# Mutating a nanobody against trans-3-hydroxy-L-proline dehydratase

The target is trans-3-hydroxy-L-proline dehydratase (lhpH) from Colwellia psychrerythraea.

Target sequence: MTKNIAQAAVKFEQWQPKIEQESYLTINSLECHTGGEPLRIITSGFPVLKGNTILAKANDCKQNYDQLRRALMFEPRGHADMYGAIITDAERDDSHFGAVFIHNEGYSSMCGHAVIALTKTAVESGVVARTGDVTQVVIDVPCGQIYAMAYSHNNVVKHVSFQCVPSFVYAKDQQVEVDGIGMVQFDIAYGGAFYAYVQASSLGLSLVPEQQEKLIAYGRKIKQAIIPQFEINHPTTAELSFLYGVIFIDDSPNQDVHSRNVCIFADGELDRSPTGSGVSGRIALHHAKQQIVLNETITIESILASSFSVRAIETVCFAGFDAVIPEVTGDAYVCGKGQWFINAEDPLKYGFLLR

Starting nanobody, numbered sequentially along the chain: QVQLVESGGGLVQAGGSLRLSCAASEIDFTNYAMAWFRRAPGKEREFVAAISRWGGKTYYADSVKGRFTISRDHAKNTVSLQMNSLRPEDTAVYYCAIKYGAGMDSTPDQYDYWGQGTRVTVSA

Modelled complex:
């Protein structure tokens, strides 16, 4: 049996579902990461979601197509802590396109790492025509309309900035008894989601990849201890009235950056990026504590030492809170293209997680 | 938004033929099955024909078997219904509809998007 291995590889590459195998669904994607946090951008083959708003489209996906979210987010097509975006038509006439955010645990109203990746790829793919070295991209997301700026050099988008929602301090100097850990001190702030901010060193934690299991375990326990003892009320939107996650903060060994963040969100997902809504809440805390002034930029690292920059660009009054408008800056990389097959006859077609 | 546009309806005498067409302007048909339904005056919407998302399987209501042929053209993003040997009881507004996923269905509630309809009148 003598075959040329190069000819065999070409035949493997050419495999396609046969016409008589109508059990297959085909979904295509663009694979990105922002600071290490993955974004699977679903480009074709997903059902056209119903609804006049992005939030309604997200609800349609949740009610009618959640199994497809699992198929794309779970093993073997995805992985633990996987993240994606479904591209939709814009909700508003002055937006370029819409996006529904998906992940292992469900759906998000806003995702900074996703905005960065979507903005870069929209400009580089020609979805949004370049207007020079700086191109504005306007994206409808479940929480509203996002204005992002793509900064190019030699036709490559080098970084992306976007303005976040009004961000504010909710509570300072709180504490809770956590079974197996002890007394935990925290602040609560909102930067698109509510987070509890905890000094990692006070719990003997190090913000390094080798401690990811301990960080996840502690993040879960702290979140579960806070929820029954502390009422979270969003001032204008009741459905946002929940603690989304815990952010551990610490100094960085890198003298050129301000600090490090590690966010444990949803049900134990670890953000590989510094977390856009997390750094937005942080800048609100720093501003309220008089640790920074308007337009003072700080750089915050992730657990992987990737970074976002953030500044408060103006102050606003938001429903009785002294808030700021953050601007977050980061960069994304395209790392692949995917074509995914979901076979109705496959007993594992909707995926699984072994964590 | 998804828009399905039917065309090809009109007035025809019994025994004649018409070809209906349906175009979808804003979606990739790859993962959608497509169907034709009809509504006669004073009646509920009834299934006519369906074609699988890759075109390999077709299904017809008993009342139209052998007379109607459903087909699709992926390059033009269209589905067609060739209607031969028309009868007065075929008089109806004809709707195209699309359904995401595997399988075909004769139940209207299973279809995600519908056209506005095109009228077919078959005179005696």
């Amino acid at each position: 049996m003598t075959k040329n291995i190069a000819q065999a590889a070409v035949k493997f590459e050419q495999w396609q579902p046969k016409i008589e195998q109508e059990s297959y669904l085909t979904i295509n994607s663009l694979e990105c990461h922002t600071g290490g946090e993955p974004l699977r951008i679903i480009t074709s083959g997903f059902p056209v979601l119903k609804g006049n708003t992005i939030l309604a489209k997200a609800n349609d996906c949740k009610q009618n197509y959640d199994q497809l979210r699992r198929a794309l987010m779970f093993e073997p097509r995805g992985h633990a802590d996987m993240y994606g975006a479904i591209i939709t038509d814009a909700e508003r006439d002055d937006s370029h396109f819409g996006a529904v955010f998906i992940h292992n645990e469900g759906y998000s109203s806003m995702c900074g790492h996703a905005v960065i990746a979507l903005t870069k790829t929209a400009v580089e793919s020609g979805v949004v025509a370049r207007t020079g070295d700086v191109t504005q991209v306007v994206i409808d997301v479940p929480c509203g309309q996002i204005y992002a700026m793509a900064y190019s050099h030699n036709n490559v988008v080098k970084h992306v900035s976007f303005q976040c929602v009004p961000s504010f301090v909710y509570a300072k100097d709180q504490q809770v008894e956590v079974d197996g850990i002890g007394m935990v001190q925290f602040d609560i702030a909102y930067g698109g989601a509510f987070y509890a901010y905890v000094q990692a060193s006070s719990l003997g934690l190090s913000l390094v990849p080798e401690q990811q299991e301990k960080l996840i375990a502690y993040g879960r326990k702290i979140k579960q201890a806070i929820i029954p003892q502390f009422e979270i009320n969003h001032p204008t939107t009741a459905e946002l009235s929940f603690l989304y996650g815990v952010i551990f903060i610490d100094d960085s060994p890198n003298q050129d950056v301000h600090s490090r963040n590690v966010c444990i969100f949803a049900d134990g997902e670890l953000d590989r990026s510094p977390t856009g809504s997390g750094v937005s809440g942080r800048i609100a805390l720093h501003h309220a504590k008089q640790q920074i002034v308007l337009n003072e930029t700080i750089t915050i690292e992730s657990i992987l030492a990737s970074s976002f920059s953030v500044r408060a660009i103006e102050t606003v009054c938001f429903a009785g809170f002294d808030a700021v408008i953050p601007e977050v800056t980061g960069d994304a990389y395209v790392c692949g293209k995917g074509q995914w097959f979901i076979n109705a006859e496959d007993p594992l077609k909707y995926g699984f997680l072994l964590r | 938004q998804v828009q399905l546009v039917e065309s090809g309806g009109g007035l025809v005498q019994a025994g004649g033929s018409l070809r209906l067409s349906c175009a979808a302007s804003e979606i990739d048909f790859t993962n959608y099955a497509m169907a034709w339904f009809r509504r006669a005056p004073g009646k509920e919407r009834e299934f006519v024909a369906a074609i699988s998302r890759w075109g390999g399987k077709t299904y017809y209501a008993d009342s139209v078997k052998g007379r109607f042929t459903i087909s699709r053209d992926h390059a033009k993003n269209t589905v067609s219904l060739q209607m031969n040997s028309l009868r007065p009881e075929d008089t109806a507004v004809y709707y195209c509809a699309i359904k995401y996923g595997a399988g075909m269905d004769s139940t209207p509630d299973q279809y995600d998007y519908w056209g506005q309809g095109t009228r077919v009148t078959v005179s005696a």

All structures and outcomes here are computed predictions, and none has been tested in the lab.

1. The first variant changes alanine 102 to histidine in the binder's CDR3, where the alanine only grazes target Glu22. Predicted binding is essentially unchanged, so the starting design remains the template, the best design so far on which each new variant is built. His102 hydrogen bonds to the backbone of target Ser23 and rests against Leu25 and Ala344. Elsewhere, binder Tyr100 gains contact with target Tyr65, while binder Trp54 loses target Pro17. Extra contacts need not add up to an advantage.

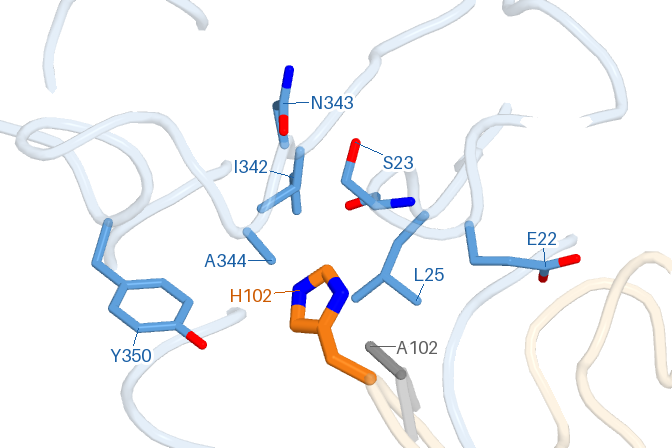
Alanine 102 to histidine, with the old side chain in gray, the new one in orange and target residues, including Glu22, Ser23, Leu25 and Ala344, in blue. Dashes in these pictures mark polar contacts in a single prediction; some don't hold up in repeat predictions, and the text doesn't count them.

2. Two mutations come together: asparagine 31 to threonine in CDR1 and lysine 57 to histidine in CDR2. Asn31 lies against target Leu25 and hydrogen bonds to the target backbone at Thr26 and Gly45, whereas Lys57 just brushes target Glu22. The pair is predicted to weaken binding greatly and is dropped. The nanobody can no longer be placed reliably on the target. Losing the asparagine's hydrogen bonds is a plausible cause, but this variant cannot separate the two mutations.

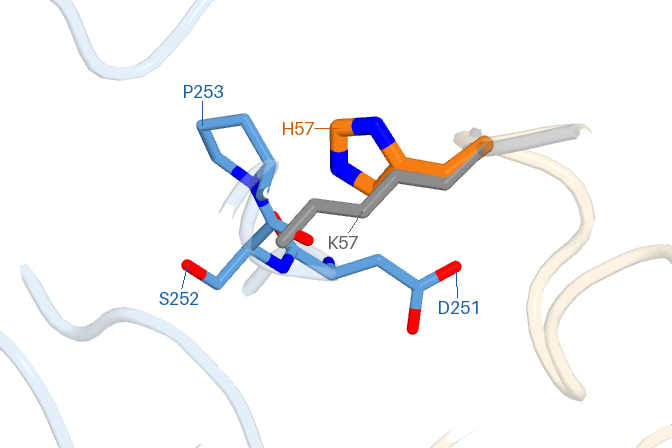
Lysine 57 to histidine, with the old binder overlaid on the new pose and target Asp251, Ser252 and Pro253 drawn.

3. Next, tryptophan 54 to arginine in CDR2 is paired with alanine 102 to methionine. Trp54 lies across target Pro17, Ile19, Glu22 and Tyr24, while Ala102 hardly reaches Glu22. The combination is predicted to be tolerated without a gain, and the template stays. Arg54 keeps contact with target Ile19 and Glu22 and hydrogen bonds to the backbone of Pro17 and Lys18. Met102 meets target Ser23, Tyr24, Leu25 and Ala344. These interactions may roughly repay the loss of the aromatic ring.

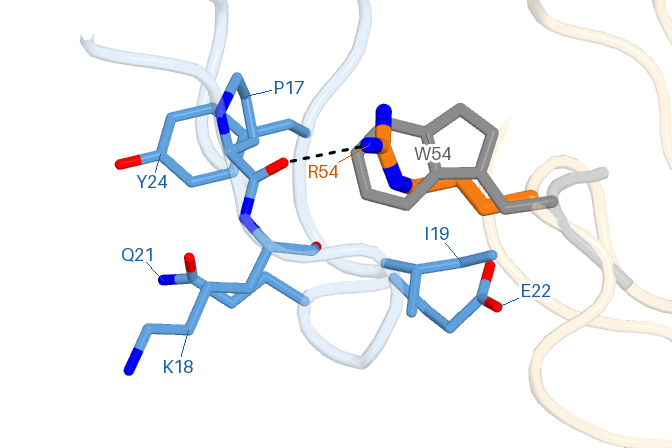
Tryptophan 54 to arginine, beside target Pro17, Lys18, Ile19, Glu22 and Tyr24.

4. The same positions now take tryptophan 54 to threonine and alanine 102 to isoleucine, again replacing a broad contact with the target's N-terminal stretch and a faint one with its Glu22. This variant is a better predicted binder and becomes the template. Thr54 touches target Ile19 and Glu22, hydrogen bonding to Glu22 and to the Ile19 backbone. Ile102 settles against target Ser23 and Leu25. A small hydroxyl group may suit the polar loop, and a branched hydrocarbon may suit the leucine, but neither mutation can be credited alone.

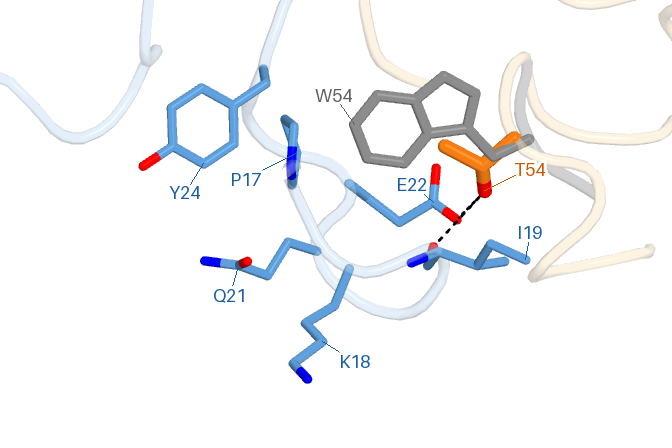
Tryptophan 54 to threonine, with target Pro17, Ile19, Glu22 and Tyr24 among the residues shown.

5. Next door in CDR2, the mutation is arginine 53 to isoleucine. The arginine leans on target Tyr24 and hydrogen bonds to its backbone. The change is predicted to be severely damaging, so Arg53 stays. No dependable bound arrangement emerges. Isoleucine is shorter and its side chain cannot donate a hydrogen bond, which suggests that reaching the target backbone with a polar group matters here.

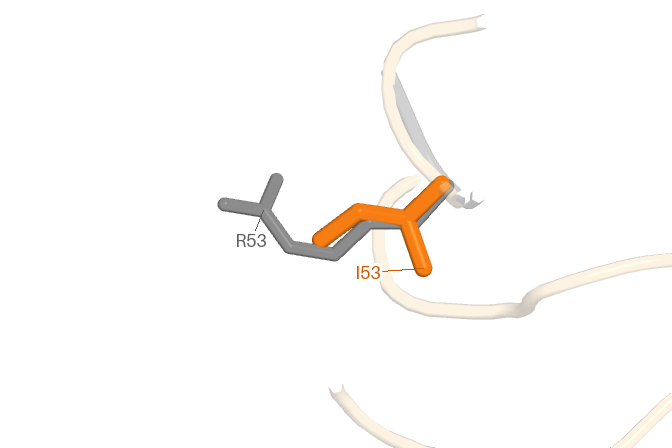
Arginine 53 to isoleucine, with the old binder overlaid on the new pose and no target residue near enough to draw.

6. Arginine 53 to tyrosine puts an aromatic ring at the same contact with target Tyr24. Predicted binding holds about level, and the template is unchanged. Tyr53 sits against target Glu22 and Tyr24 and hydrogen bonds to the backbone of Ser23 and Tyr24. Binder Thr30, Tyr32 and Tyr100 gain contacts with target Gly45, Pro47 and Leu25, respectively, while binder Thr54 lets go of target Ile19. Tyrosine appears to fill the arginine's bonding role, with the surrounding gains and losses perhaps cancelling.

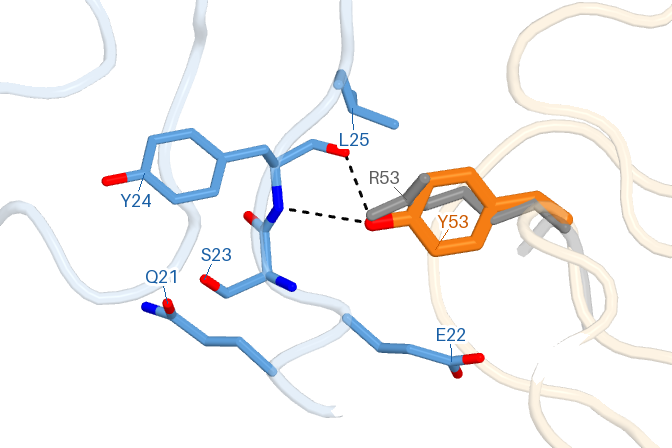
Arginine 53 to tyrosine, alongside the target stretch from Gln21 to Leu25.

7. Arginine 53 to lysine keeps the positive charge but changes the group that meets the backbone of target Tyr24. It is predicted to strengthen binding slightly and is carried forward. Lys53 preserves that hydrogen bond and now lies against target Leu25 instead of Tyr24. Arginine, tyrosine and lysine all make the bond, which supports the idea that this position needs a long donor. Lysine's small edge may come from its fit against the leucine.

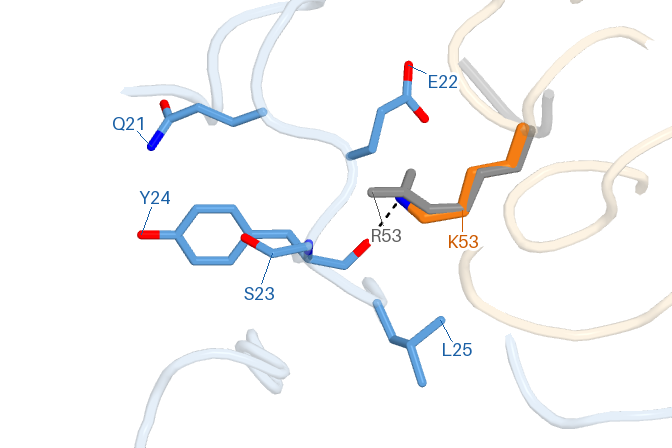
Arginine 53 to lysine, with target Gln21, Glu22, Ser23, Tyr24 and Leu25.

8. Near the end of CDR3 comes aspartate 112 to threonine. Asp112 uses its own backbone to hydrogen bond to target Lys50. The result is a far poorer predicted binder, which is set aside. Its position on the target is uncertain, and the contacts do not explain why, since threonine has the same backbone atoms. The aspartate might help shape the loop, or its charge might be favorable near the lysine.

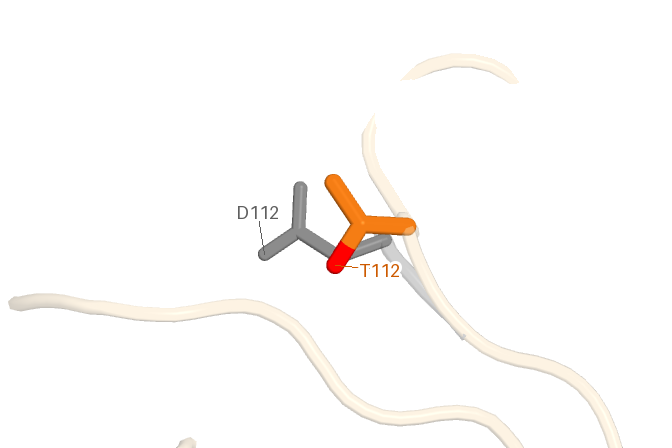
Aspartate 112 to threonine, with the old binder superimposed on the new pose and no target residue within drawing range.

9. In CDR1, isoleucine 27 to valine trims a side chain that rests on target Val48. The mutation is predicted to be tolerated but brings no benefit, so it is not kept. Val27 only skims Val48, while Gln1 of the binder's framework gains contact and a hydrogen bond with target Asp89. Either the isoleucine's contact contributes little or the glutamine makes up for it.

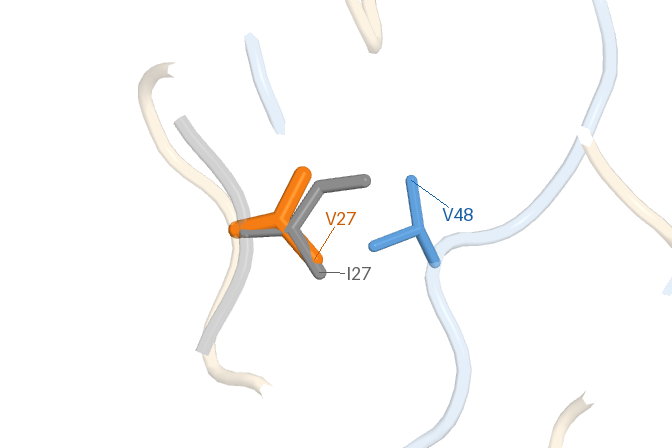
Isoleucine 27 to valine, next to target Val48.

10. Glycine 56 to lysine adds a long side chain in CDR2, where the glycine has only glancing contact with target Ile19 and Glu22. There is little change in predicted binding, and the template keeps its glycine. Lys56 reaches target Ile19, but binder Thr54 loses both its contact and its hydrogen bond with that residue. One way of holding Ile19 seems to have been traded for another.

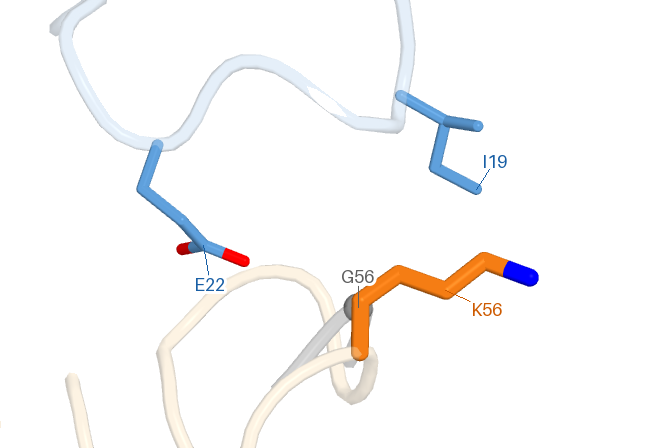
Glycine 56 to lysine, near target Ile19 and Glu22.

11. Back in CDR1, isoleucine 27 to tyrosine enlarges the residue that sits on target Val48. This is predicted to be advantageous, and the variant becomes the template. Tyr27 retains Val48 and extends to target Asp89, touching it and forming a hydrogen bond. Tyrosine probably suits this mixed patch by offering a ring to the valine and a hydroxyl to the carboxylate, something neither isoleucine nor valine can do. The gain comes even though binder Thr54 no longer presses against target Ile19, nor binder Tyr113 against target Val48.

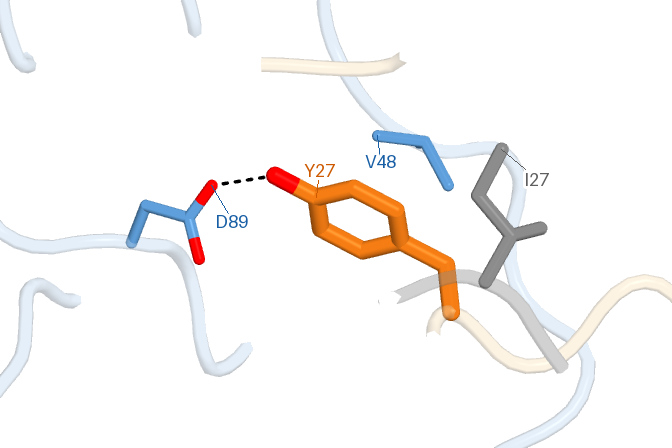
Isoleucine 27 to tyrosine, with target Val48 and Asp89.

12. Asparagine 31 to leucine swaps an amide for a hydrocarbon of similar size, at the residue that touches target Leu25 and bonds to the backbone of Thr26 and Gly45. Predicted binding weakens sharply, and Asn31 is retained. The variant has no trustworthy docked position. Leucine could offer a greasy surface, but it cannot make the amide's hydrogen bonds, so their loss is the likely cause. That also fits variant 2, where threonine may have been too short to reproduce them.

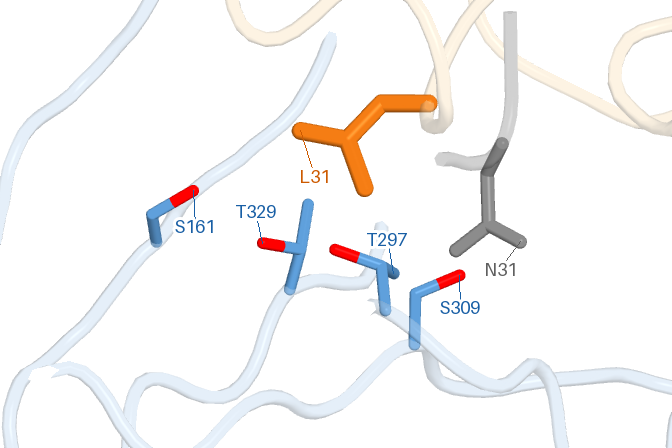
Asparagine 31 to leucine, with the old binder overlaid on the new pose and target Ser161, Thr297, Ser309 and Thr329 drawn.

13. In CDR3, the mutation is tyrosine 100 to asparagine. The tyrosine nestles among target Phe46, Pro47 and Leu68 and hydrogen bonds to the backbone of Gly45. The substitution is predicted to be highly damaging and is not adopted. The modelled complex is too uncertain to read new contacts from. Although asparagine can form hydrogen bonds, it probably lacks both the reach and the nonpolar surface to fill this site.

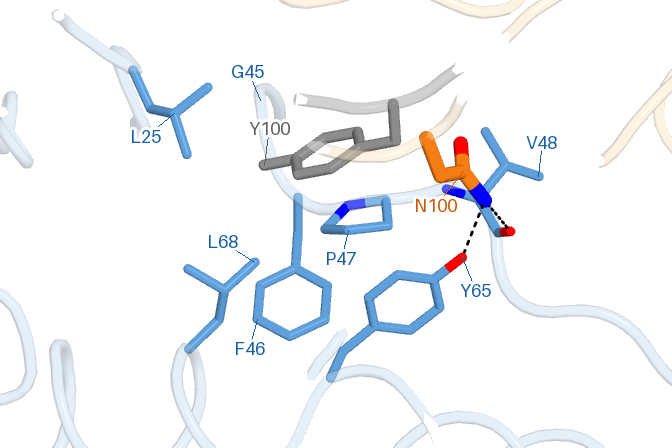
Tyrosine 100 to asparagine, with target residues including Gly45, Phe46, Pro47 and Leu68.

14. Threonine 54 to tyrosine is combined with tyrosine 100 to valine. In the template, Thr54 bonds to target Glu22 and the Ile19 backbone, while Tyr100 engages target Gly45, Phe46, Pro47 and Leu68. This is a much poorer predicted binder, and the template stands. No convincing placement is found. Together with variant 13, it suggests that a small side chain, polar or nonpolar, cannot replace Tyr100, although the change at position 54 may also contribute.

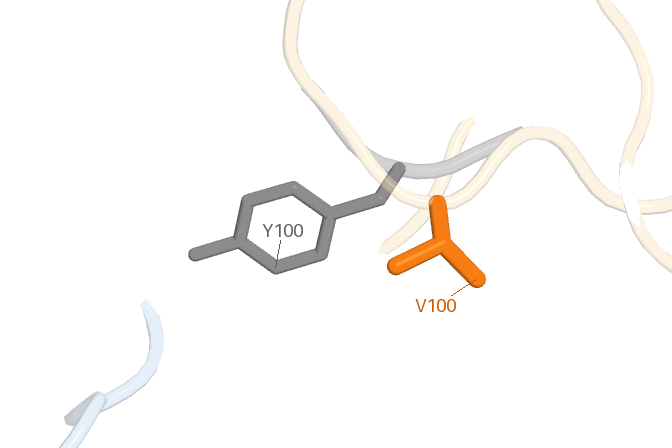
Tyrosine 100 to valine, with the old binder superimposed on the new pose and no target residue close enough to show.

The best design overall is variant 11, a far better predicted binder than the start, with a confidently modelled interface. It carries isoleucine 27 to tyrosine, arginine 53 to lysine, tryptophan 54 to threonine and alanine 102 to isoleucine.

Final sequence: QVQLVESGGGLVQAGGSLRLSCAASEYDFTNYAMAWFRRAPGKEREFVAAISKTGGKTYYADSVKGRFTISRDHAKNTVSLQMNSLRPEDTAVYYCAIKYGIGMDSTPDQYDYWGQGTRVTVSA

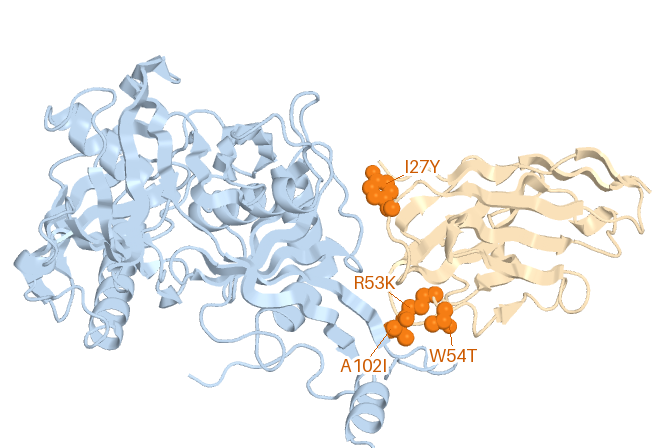
The whole final complex, with the target in pale blue, the binder in pale orange and the side chains that differ from the start as orange spheres.

For this target, the predictions favor a binder that hydrogen bonds to exposed backbone while covering the nonpolar side chains nearby. Three binder positions appear central. Position 31 favors asparagine, bonding to target Thr26 and Gly45. Position 53 needs a long donor for target Tyr24, with lysine slightly ahead of arginine and tyrosine about level with arginine. Position 100 favors tyrosine, against target Phe46, Pro47 and Leu68. Binder Asp112 is also worth keeping, though its role is less clear.

Around that core, the predictions favor tyrosine at binder position 27 to span target Val48 and Asp89, and binder Thr54 and Ile102 as a pair along the target stretch from Ile19 to Leu25. They argue against putting hydrocarbon side chains at positions 31 and 53 or shrinking Tyr100, and they show little return from contacts gained at the expense of others, as with lysine at position 56.